# Shaping a minibinder against a clostridial tetratricopeptide repeat protein

The target was a tetratricopeptide repeat protein from Clostridium sporogenes, or possibly one domain of it.

Target sequence: MHIKRTYIYIELLEKIIKIDESDEYLYEEIINGYILLKEFKKAIEYCNRYFEKFKKSEKPYLLIMKIYFINKNRTKFNKVLEKLKESNIILNKDSLNLIKFWLEGEI

The binder began as this 89-residue miniprotein: MSLEEELIEKLERLAKIAKKAGSNGVNILVRIIKIRLFGDPDKKEKEKKSGKYEKIKEAMKSKGYSEEEIDLFEEVEEMLEELLEEEEE

Modelled complex:
Amino acid sequence: MHIKRTYIYIELLEKIIKIDESDEYLYEEIINGYILLKEFKKAIEYCNRYFEKFKKSEKPYLLIMKIYFINKNRTKFNKVLEKLKESNIILNKDSLNLIKFWLEGEI
Amino acid sequence: MSLEEELIEKLERLAKIAKKAGSNGVNILVRIIKIRLFGDPDKKEKEKKSGKYEKIKEAMKSKGYSEEEIDLFEEVEEMLEELLEEEEE
Repeated sequence: MHIKRTYIYIELLEKIIKIDESDEYLYEEIINGYILLKEFKKAIEYCNRYFEKFKKSEKPYLLIMKIYFINKNRTKFNKVLEKLKESNIILNKDSLNLIKFWLEGEI
Repeated sequence: MSLEEELIEKLERLAKIAKKAGSNGVNILVRIIKIRLFGDPDKKEKEKKSGKYEKIKEAMKSKGYSEEEIDLFEEVEEMLEELLEEEEE
């Protein structure tokens, strides 16, 4: 992993996102970058911004669940999963398989 | 000013151009940055001329980017390479 290059990447994307706030891919890449750096507070902050911009996307839920899976926080992982269930968002197969993978792993 | 500040200024100009080019423009810019920073391990050797960027330039032309916009992309690419050399671990 290129820690220094990941910080450069995030910095550049943070400049781009100020110009084009409507691109989901930018949110995903920034959040995954902070997750790789284990800067989970910043990753969650961007998940909340993603959530405010894209209210019908399951992706910010999955990213927050990923964070809690990595941190082995079963209680918060399950709380996010329940919120996703209550959202009535229809999940695609890949998203369902990812959640199943996390539930079968060590939380 | 610093290389990083110049890079950011040129990047912001390129992002504005990419946004005007349509929904795919910003995505292409991000993919190019990602390739430069994390792409092929061979890029770290720096002895190889990258024909890969010629293919990217052809893709930009097919999407309607002007030569001026492509030149700005090349400047950003060169500044990224220069920055990585300064920050080499």

The site was mostly helical. Target residues Ile8, Tyr9, Leu12, Leu13, Ile16, Ile19, Tyr25 and Leu26 offered nonpolar and aromatic surface, alongside the charged Lys4, Arg5, Glu11, Lys15, Asp20 and Glu29. The binder met it with helices 1, 2 and 4.

Every structure and every effect described here was computed, and none was measured. Each variant was made from the current lead, the best design up to that point, and compared with it. Mutations always refer to the binder.

## 1. Leu84Val

We began in helix 4, where binder Leu84 rested against target Arg5. The predicted effect of Leu84Val was positive, and this variant became the current lead.

Valine kept that contact, while helix 1 gained contacts with target Ile8, Glu11 and Lys15 and lost some with Ile19. The smaller side chain may have let the binder settle differently.

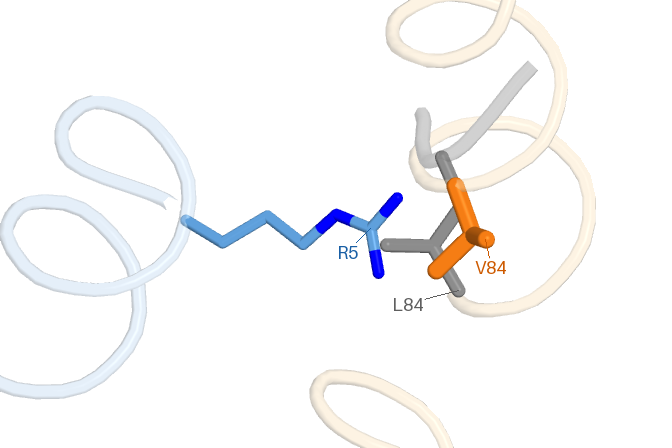
Leu84Val beside target Arg5, with the old binder laid onto the new pose, the old side chain gray, the new one orange and target residues blue. These views use one predicted model apiece and draw its polar contacts as dashes; the text follows the consensus of the predictions, so the two can differ.

## 2. Ile33Val, Phe38Met and Gly39Ser

Binder Ile33 touched target Tyr9, Phe38 covered target Arg5, Thr6 and Tyr9, and Gly39 had no steady partner. With Ile33Val, Phe38Met and Gly39Ser, computed binding was essentially unchanged, so the current lead stayed.

Valine and methionine preserved those contacts, and serine added none. Both contacting positions seemed to tolerate another nonpolar shape.

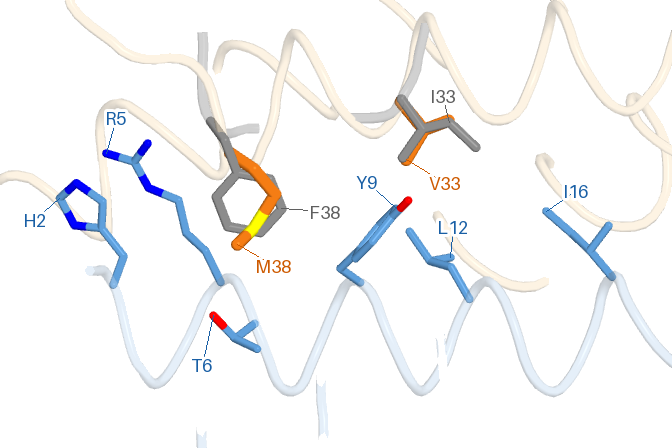
Phe38Met and Ile33Val near target Arg5, Thr6 and Tyr9.

## 3. Leu11Met and Lys34Glu

Leu11Met altered the binder residue lying against target Leu12 and Ile16. Lys34Glu reversed the charge of one that touched target Tyr9 and formed a salt bridge with Glu29. The predicted effect was neutral, and neither was kept.

Methionine held both contacts. Glutamate put like charge near target Glu29, but stayed against Tyr9 and hydrogen-bonded to Tyr25, which may have compensated. The salt bridge was apparently replaceable.

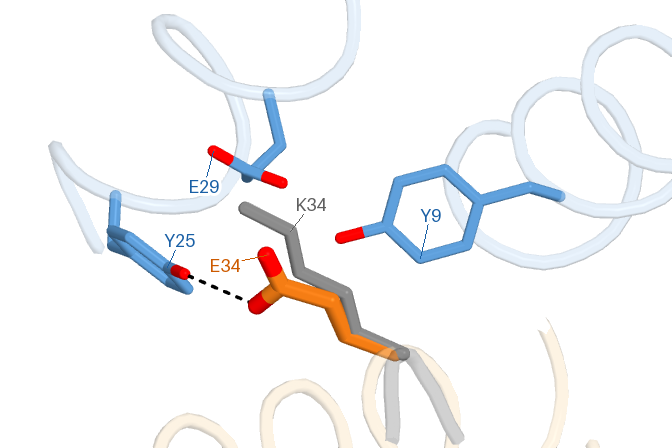
Lys34Glu with target Tyr9, Tyr25 and Glu29.

## 4. Val30Gln and Lys34Ile

Binder Val30 sat against target Leu13 and Tyr25, near Lys34 and its partners, target Tyr9 and Glu29. Val30Gln with Lys34Ile was expected to reduce affinity, and we kept the current lead.

Glutamine hydrogen-bonded to target Tyr9 but left Tyr25, while isoleucine touched only Tyr9. A polar amide in nonpolar surroundings could have been costly, as could losing the polar tip at position 34.

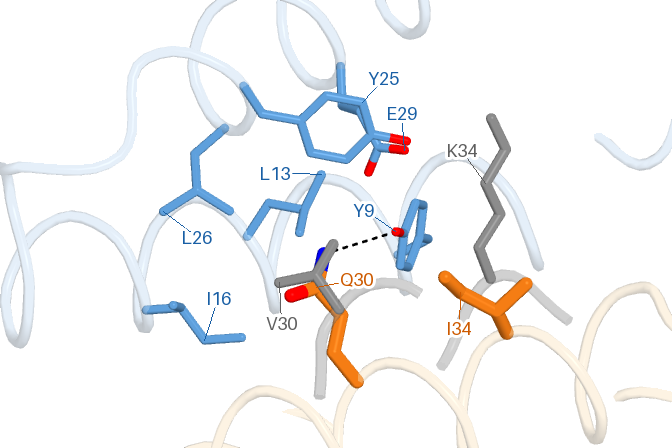
Val30Gln and Lys34Ile among target Tyr9, Leu13, Tyr25 and Glu29.

## 5. Phe38His and Leu80Met

Phe38His changed the binder ring covering target Arg5, Thr6 and Tyr9, and Leu80Met changed a residue that only grazed target Leu12. Computed binding went down, and both were dropped.

Histidine retained target Thr6 and Tyr9, while methionine had no steady contact. Since position 38 had accepted methionine, histidine's polarity was a plausible cause, although Leu80Met could have contributed.

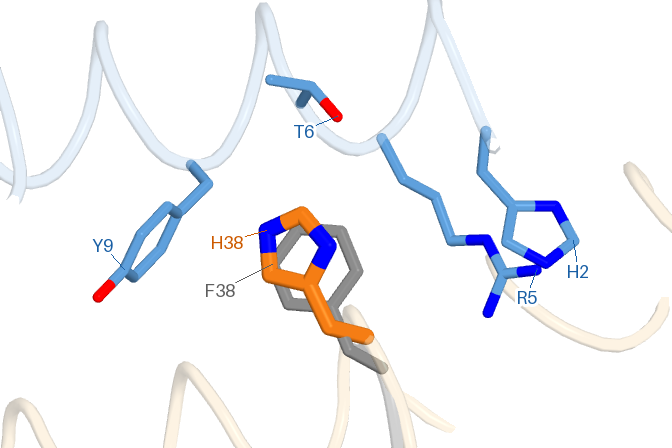
Phe38His facing target His2, Arg5, Thr6 and Tyr9.

## 6. Glu12Val and Arg31Asp

Binder Glu12 leaned on target Lys15, whereas Arg31 had no steady partner. Together, Glu12Val and Arg31Asp were expected to enhance affinity, and both entered the current lead.

Valine still touched target Lys15. Aspartate made a new contact and a hydrogen bond with target Tyr25, whose hydroxyl is a natural partner for a carboxylate. That bond offered the likeliest explanation, though the mutations were not separated.

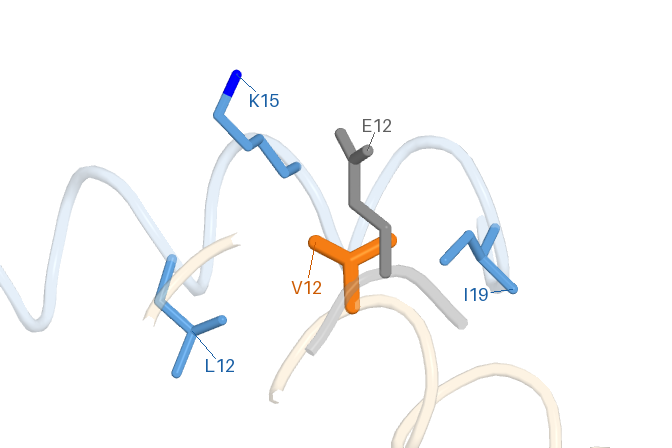
Glu12Val near target Leu12, Lys15 and Ile19.

## 7. Leu11Phe and Glu87Asp

By now binder Leu11 reached only target Leu12, while Glu87 touched target Lys4 and formed a salt bridge with Arg5. Leu11Phe and Glu87Asp had a positive predicted effect and were carried forward.

Phenylalanine spanned target Leu12 and Ile16, and binder Leu7 and Ile8 also closed onto that leucine. The shorter aspartate left target Lys4 but kept its salt bridge. Fuller nonpolar coverage may have helped, but either mutation could have been responsible.

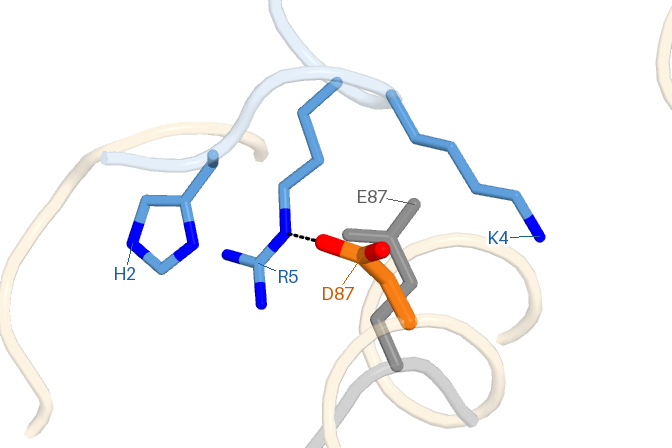
Glu87Asp beside target His2, Lys4 and Arg5.

## 8. Phe11Lys and Glu88Lys

Phe11Lys replaced the binder ring on target Leu12 and Ile16, and Glu88Lys replaced a salt-bridge partner of target Arg5. Computed binding went down sharply, leaving the current lead in place.

The complex could not be modelled reliably, so the new contacts were unknown. In the earlier pose, one lysine would have brought charge onto a nonpolar patch and the other would have faced an arginine. Either could have disrupted the interface.

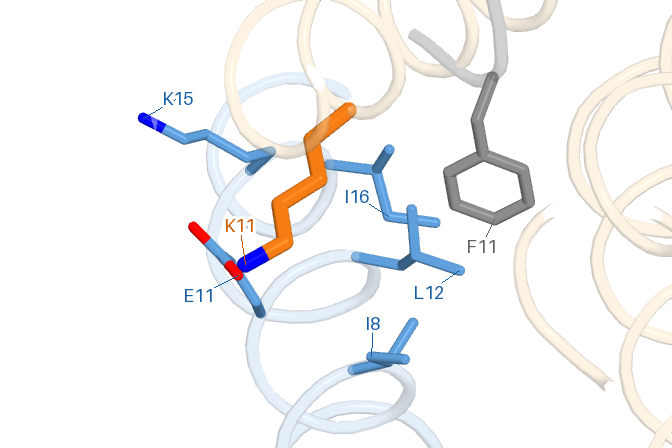
Phe11Lys near target Leu12 and Ile16, with the variant laid onto the earlier design's pose.

## 9. Lys34Arg and Leu83Tyr

Binder Lys34 still contacted target Tyr9 and Glu29, and Leu83 lay against target Ile8. For Lys34Arg with Leu83Tyr, the predicted effect was negative, and neither was retained.

Yet arginine kept the salt bridge and added a hydrogen bond to target Tyr25. Tyrosine kept target Ile8, reached Lys4 and Arg5, and hydrogen-bonded to the Lys4 backbone. These richer contacts did not explain the decline.

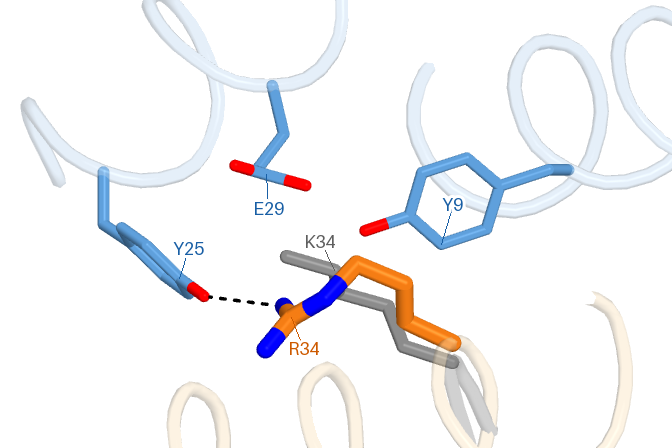
Lys34Arg with target Tyr9, Tyr25 and Glu29.

## 10. Lys34Val and Glu88Ala

Lys34Val and Glu88Ala changed the binder's salt-bridge partners for target Glu29 and Arg5, respectively. This variant was expected to reduce affinity and was set aside.

Valine touched only target Tyr9, and alanine scarcely reached Arg5. Two charge pairs had gone with no new polar bond in exchange, a likely cost whose division between the positions remained unknown.

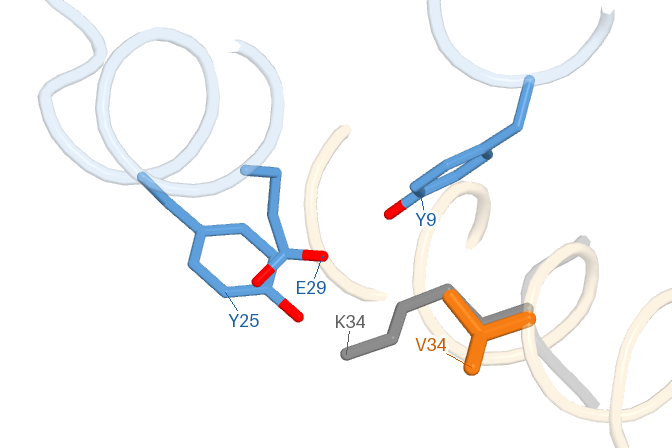
Lys34Val with target Tyr9, Tyr25 and Glu29.

## 11. Ala15Gly and Leu37Ala

Binder Ala15 touched target Ile16. Leu37 lay against target Tyr9 and hydrogen-bonded through its backbone to Arg5. With Ala15Gly and Leu37Ala, computed binding went down, and the current lead stood.

Glycine hardly reached target Ile16, and alanine kept the backbone bond but lost Tyr9. Thinner nonpolar packing was the probable cause, and glycine may also have destabilized helix 1.

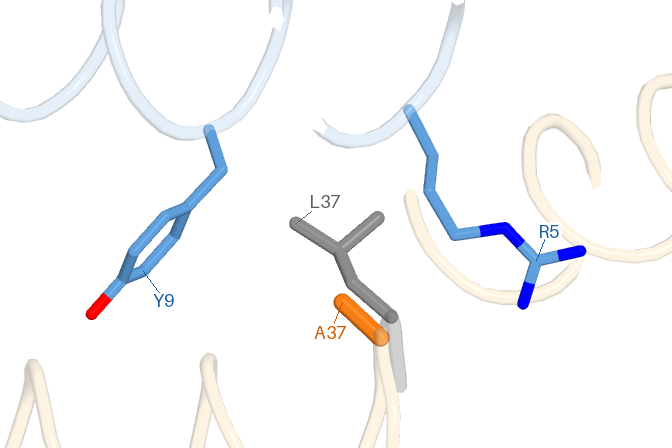
Leu37Ala beside target Arg5 and Tyr9.

## 12. Asn27Tyr, Lys44Val and Asp87Thr

Binder Asn27 touched target Tyr25, Lys44 had no steady partner, and Asp87 formed a salt bridge with target Arg5. The predicted effect of Asn27Tyr, Lys44Val and Asp87Thr was negative, so none was adopted.

The new tyrosine met target Tyr25, but binder Asp31 lost its hold on that ring, perhaps through crowding. Threonine touched target Lys4 and traded the salt bridge for a hydrogen bond, while valine made no steady contact. Either polar loss could have mattered.

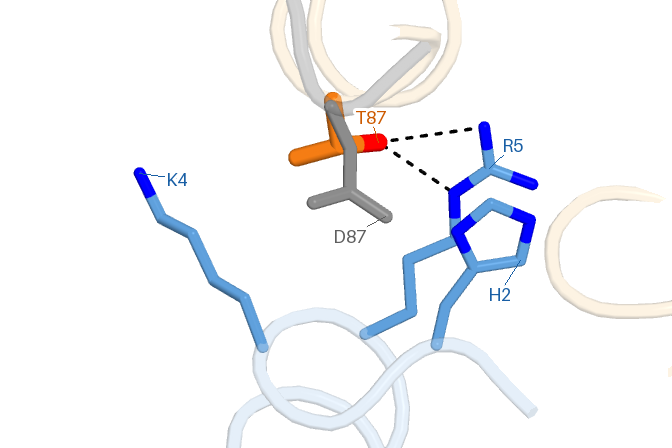
Asp87Thr beside target His2, Lys4 and Arg5.

## 13. Phe11Leu and Val12Glu

Phe11Leu and Val12Glu restored two starting residues. Binder Phe11 had covered target Leu12 and Ile16, while Val12 only brushed target Lys15, Ile16 and Ile19. Computed binding held steady, and the current lead was retained.

Leucine reached both of phenylalanine's partners, and glutamate touched target Ile19. This suggested that the earlier gains owed more to binder Asp31 and Asp87, which both remained.

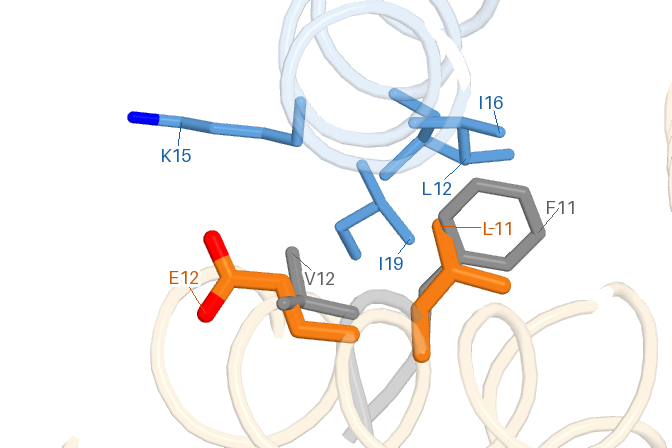
Phe11Leu and Val12Glu facing target Leu12, Lys15, Ile16 and Ile19.

## 14. Lys19Arg, Asn27His and Lys34Arg

Binder Lys19 touched target Ile19 and paired with Asp20, Asn27 met target Tyr25, and Lys34 contacted target Tyr9 and Glu29. Lys19Arg, Asn27His and Lys34Arg together were expected to reduce affinity, and we left them behind.

Both salt bridges disappeared, although the arginines hydrogen-bonded to the target's Ile19 backbone and Tyr25. Histidine touched that tyrosine, while binder Asp31 no longer nestled against it. Crowding around the ring was one possible cause.

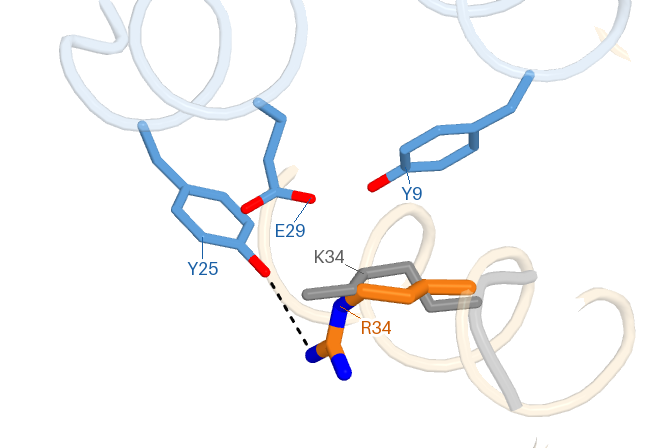
Lys34Arg with target Tyr9, Tyr25 and Glu29.

## 15. Val26Leu

Val26Leu came alone, at a binder position touching the target's Leu26. The predicted effect was negligible, and valine stayed.

The longer side chain reached target Ile16 instead, apparently exchanging one nonpolar contact for a comparable one.

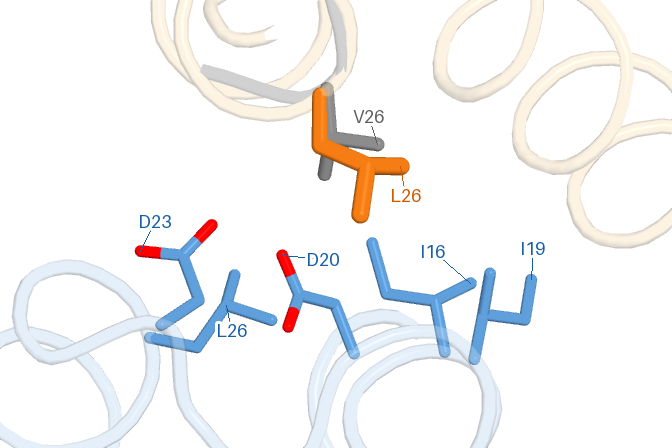
Val26Leu among target Ile16, Ile19, Asp20 and Leu26.

## 16. Phe11Val, Lys19His and Arg36Ile

Binder Phe11 covered target Leu12 and Ile16, Lys19 engaged target Ile19 and Asp20, and Arg36 had no steady partner. With Phe11Val, Lys19His and Arg36Ile, computed binding went up, and all three joined the current lead.

Valine kept both nonpolar contacts. Histidine still touched target Ile19 and Asp20, though without the salt bridge, and isoleucine made no steady contact. The contacts did not explain the gain, but position 11 apparently needed no large ring.

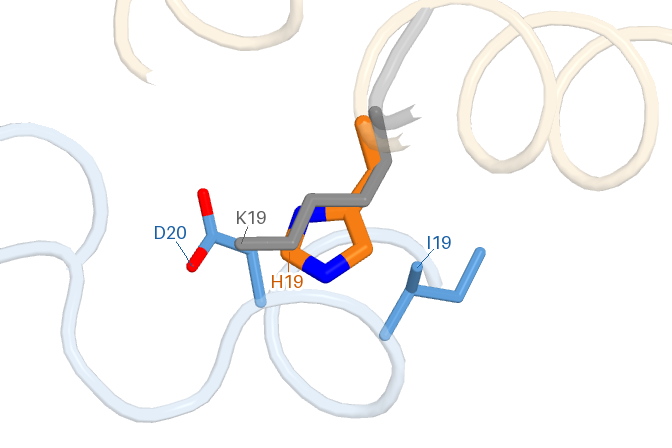
Lys19His beside target Ile19 and Asp20.

## 17. Val26Leu and Asp40Pro

Binder Val26 now touched target Asp20 and Leu26, while Asp40, in a loop, had no steady partner. Val26Leu with Asp40Pro was expected to leave affinity about the same, and neither was kept.

Leucine turned to target Ile16 and Ile19, and binder Val30 took up contact with the target's Leu26. Proline made no steady contact. The packing seemed merely redistributed.

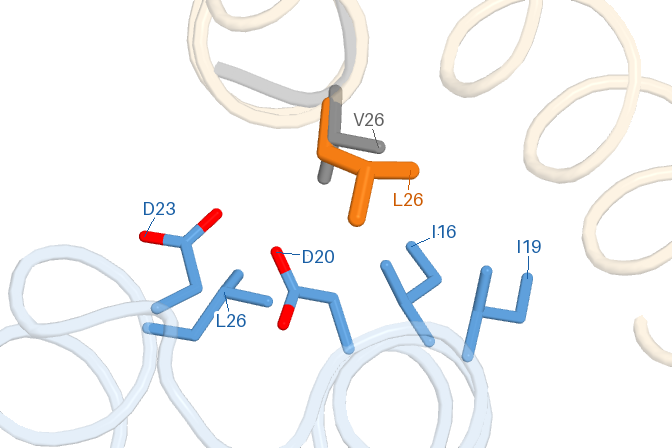
Val26Leu among target Ile16, Ile19, Asp20 and Leu26.

## 18. Ile8Thr and Val26Leu

Ile8Thr changed a binder residue lying against target Glu11 and Lys15, and Val26Leu again changed the one on target Asp20 and Leu26. Computed binding showed no clear change, so the current lead remained.

Threonine kept only target Lys15, and leucine again met Ile16 and Ile19. With charged partners, binder position 8 probably had little need of a fully nonpolar side chain.

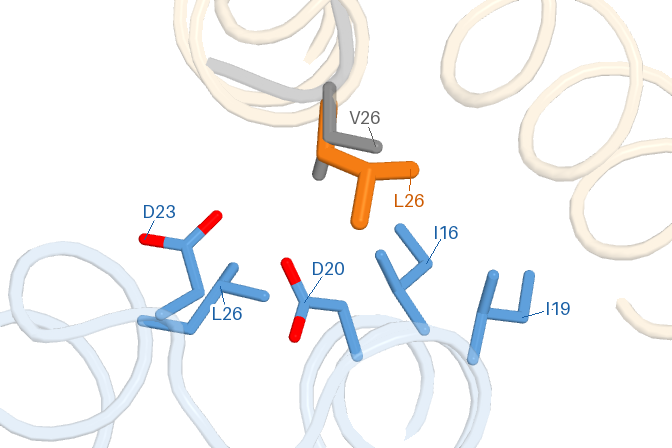
Val26Leu among target Ile16, Ile19, Asp20 and Leu26.

## 19. Phe38Met and Ser62Lys

Binder Phe38 spanned target His2, Arg5, Thr6 and Tyr9, while Ser62 in helix 3 had no steady partner. Phe38Met with Ser62Lys had a neutral predicted effect and was not carried forward.

Methionine kept only target Thr6 and Tyr9, and lysine made no steady contact. Histidine had kept the same partners in a variant that fared worse, suggesting that nonpolar character mattered more here than reach.

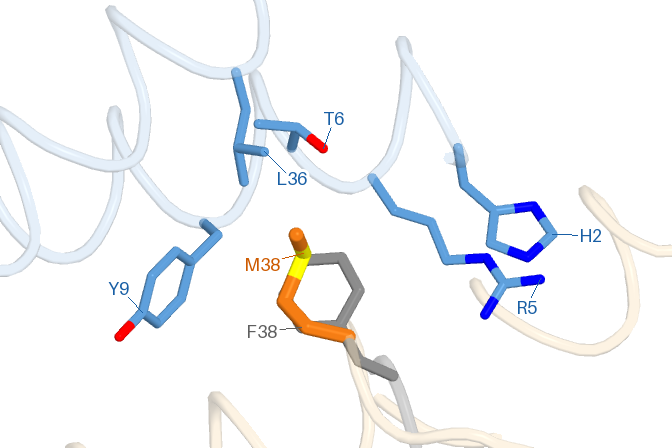
Phe38Met facing target His2, Arg5, Thr6 and Tyr9.

## What the target wanted

The best design was variant 16, whose predicted binding was far better than the starting design's, with a confidently modelled interface. Relative to the start, it carried Leu11Val, Glu12Val, Lys19His, Arg31Asp, Arg36Ile, Leu84Val and Glu87Asp.

Final sequence: MSLEEELIEKVVRLAKIAHKAGSNGVNILVDIIKIILFGDPDKKEKEKKSGKYEKIKEAMKSKGYSEEEIDLFEEVEEMLEELVEEDEE

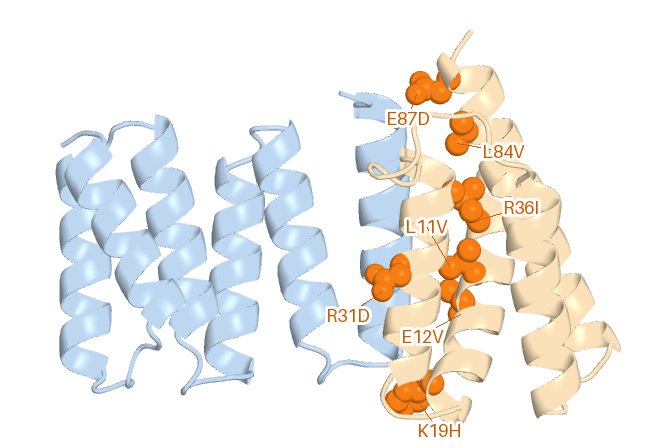
The final complex, with the target pale blue, the binder pale orange and the side chains that differ from the start as orange spheres.

The predictions favored a nonpolar center. Binder position 11 accepted valine, leucine, methionine or phenylalanine against target Leu12 and Ile16, with binder Ala15 alongside. Binder Val30, Ile33, Leu37 and Phe38 surrounded target Tyr9, and positions 26, 33 and 38 tolerated other nonpolar side chains.

Around that center, they favored binder Asp31 bonded to target Tyr25, with a small Asn27 nearby, and Lys34 reaching toward target Glu29, although one variant tolerated glutamate there. Target Arg5 was best served by binder Val84 and the acidic Asp87 and Glu88. Only Leu84Val improved the prediction on its own, so the other preferences were inferred from combinations.

The predictions argued against charged or polar residues at binder positions 11, 30 and 38, against trimming 15 and 37, and against removing the acids facing target Arg5. Variants with rings at binder position 27, tyrosine at 83, or arginine, valine or isoleucine at 34 also fared worse, sometimes despite added contacts.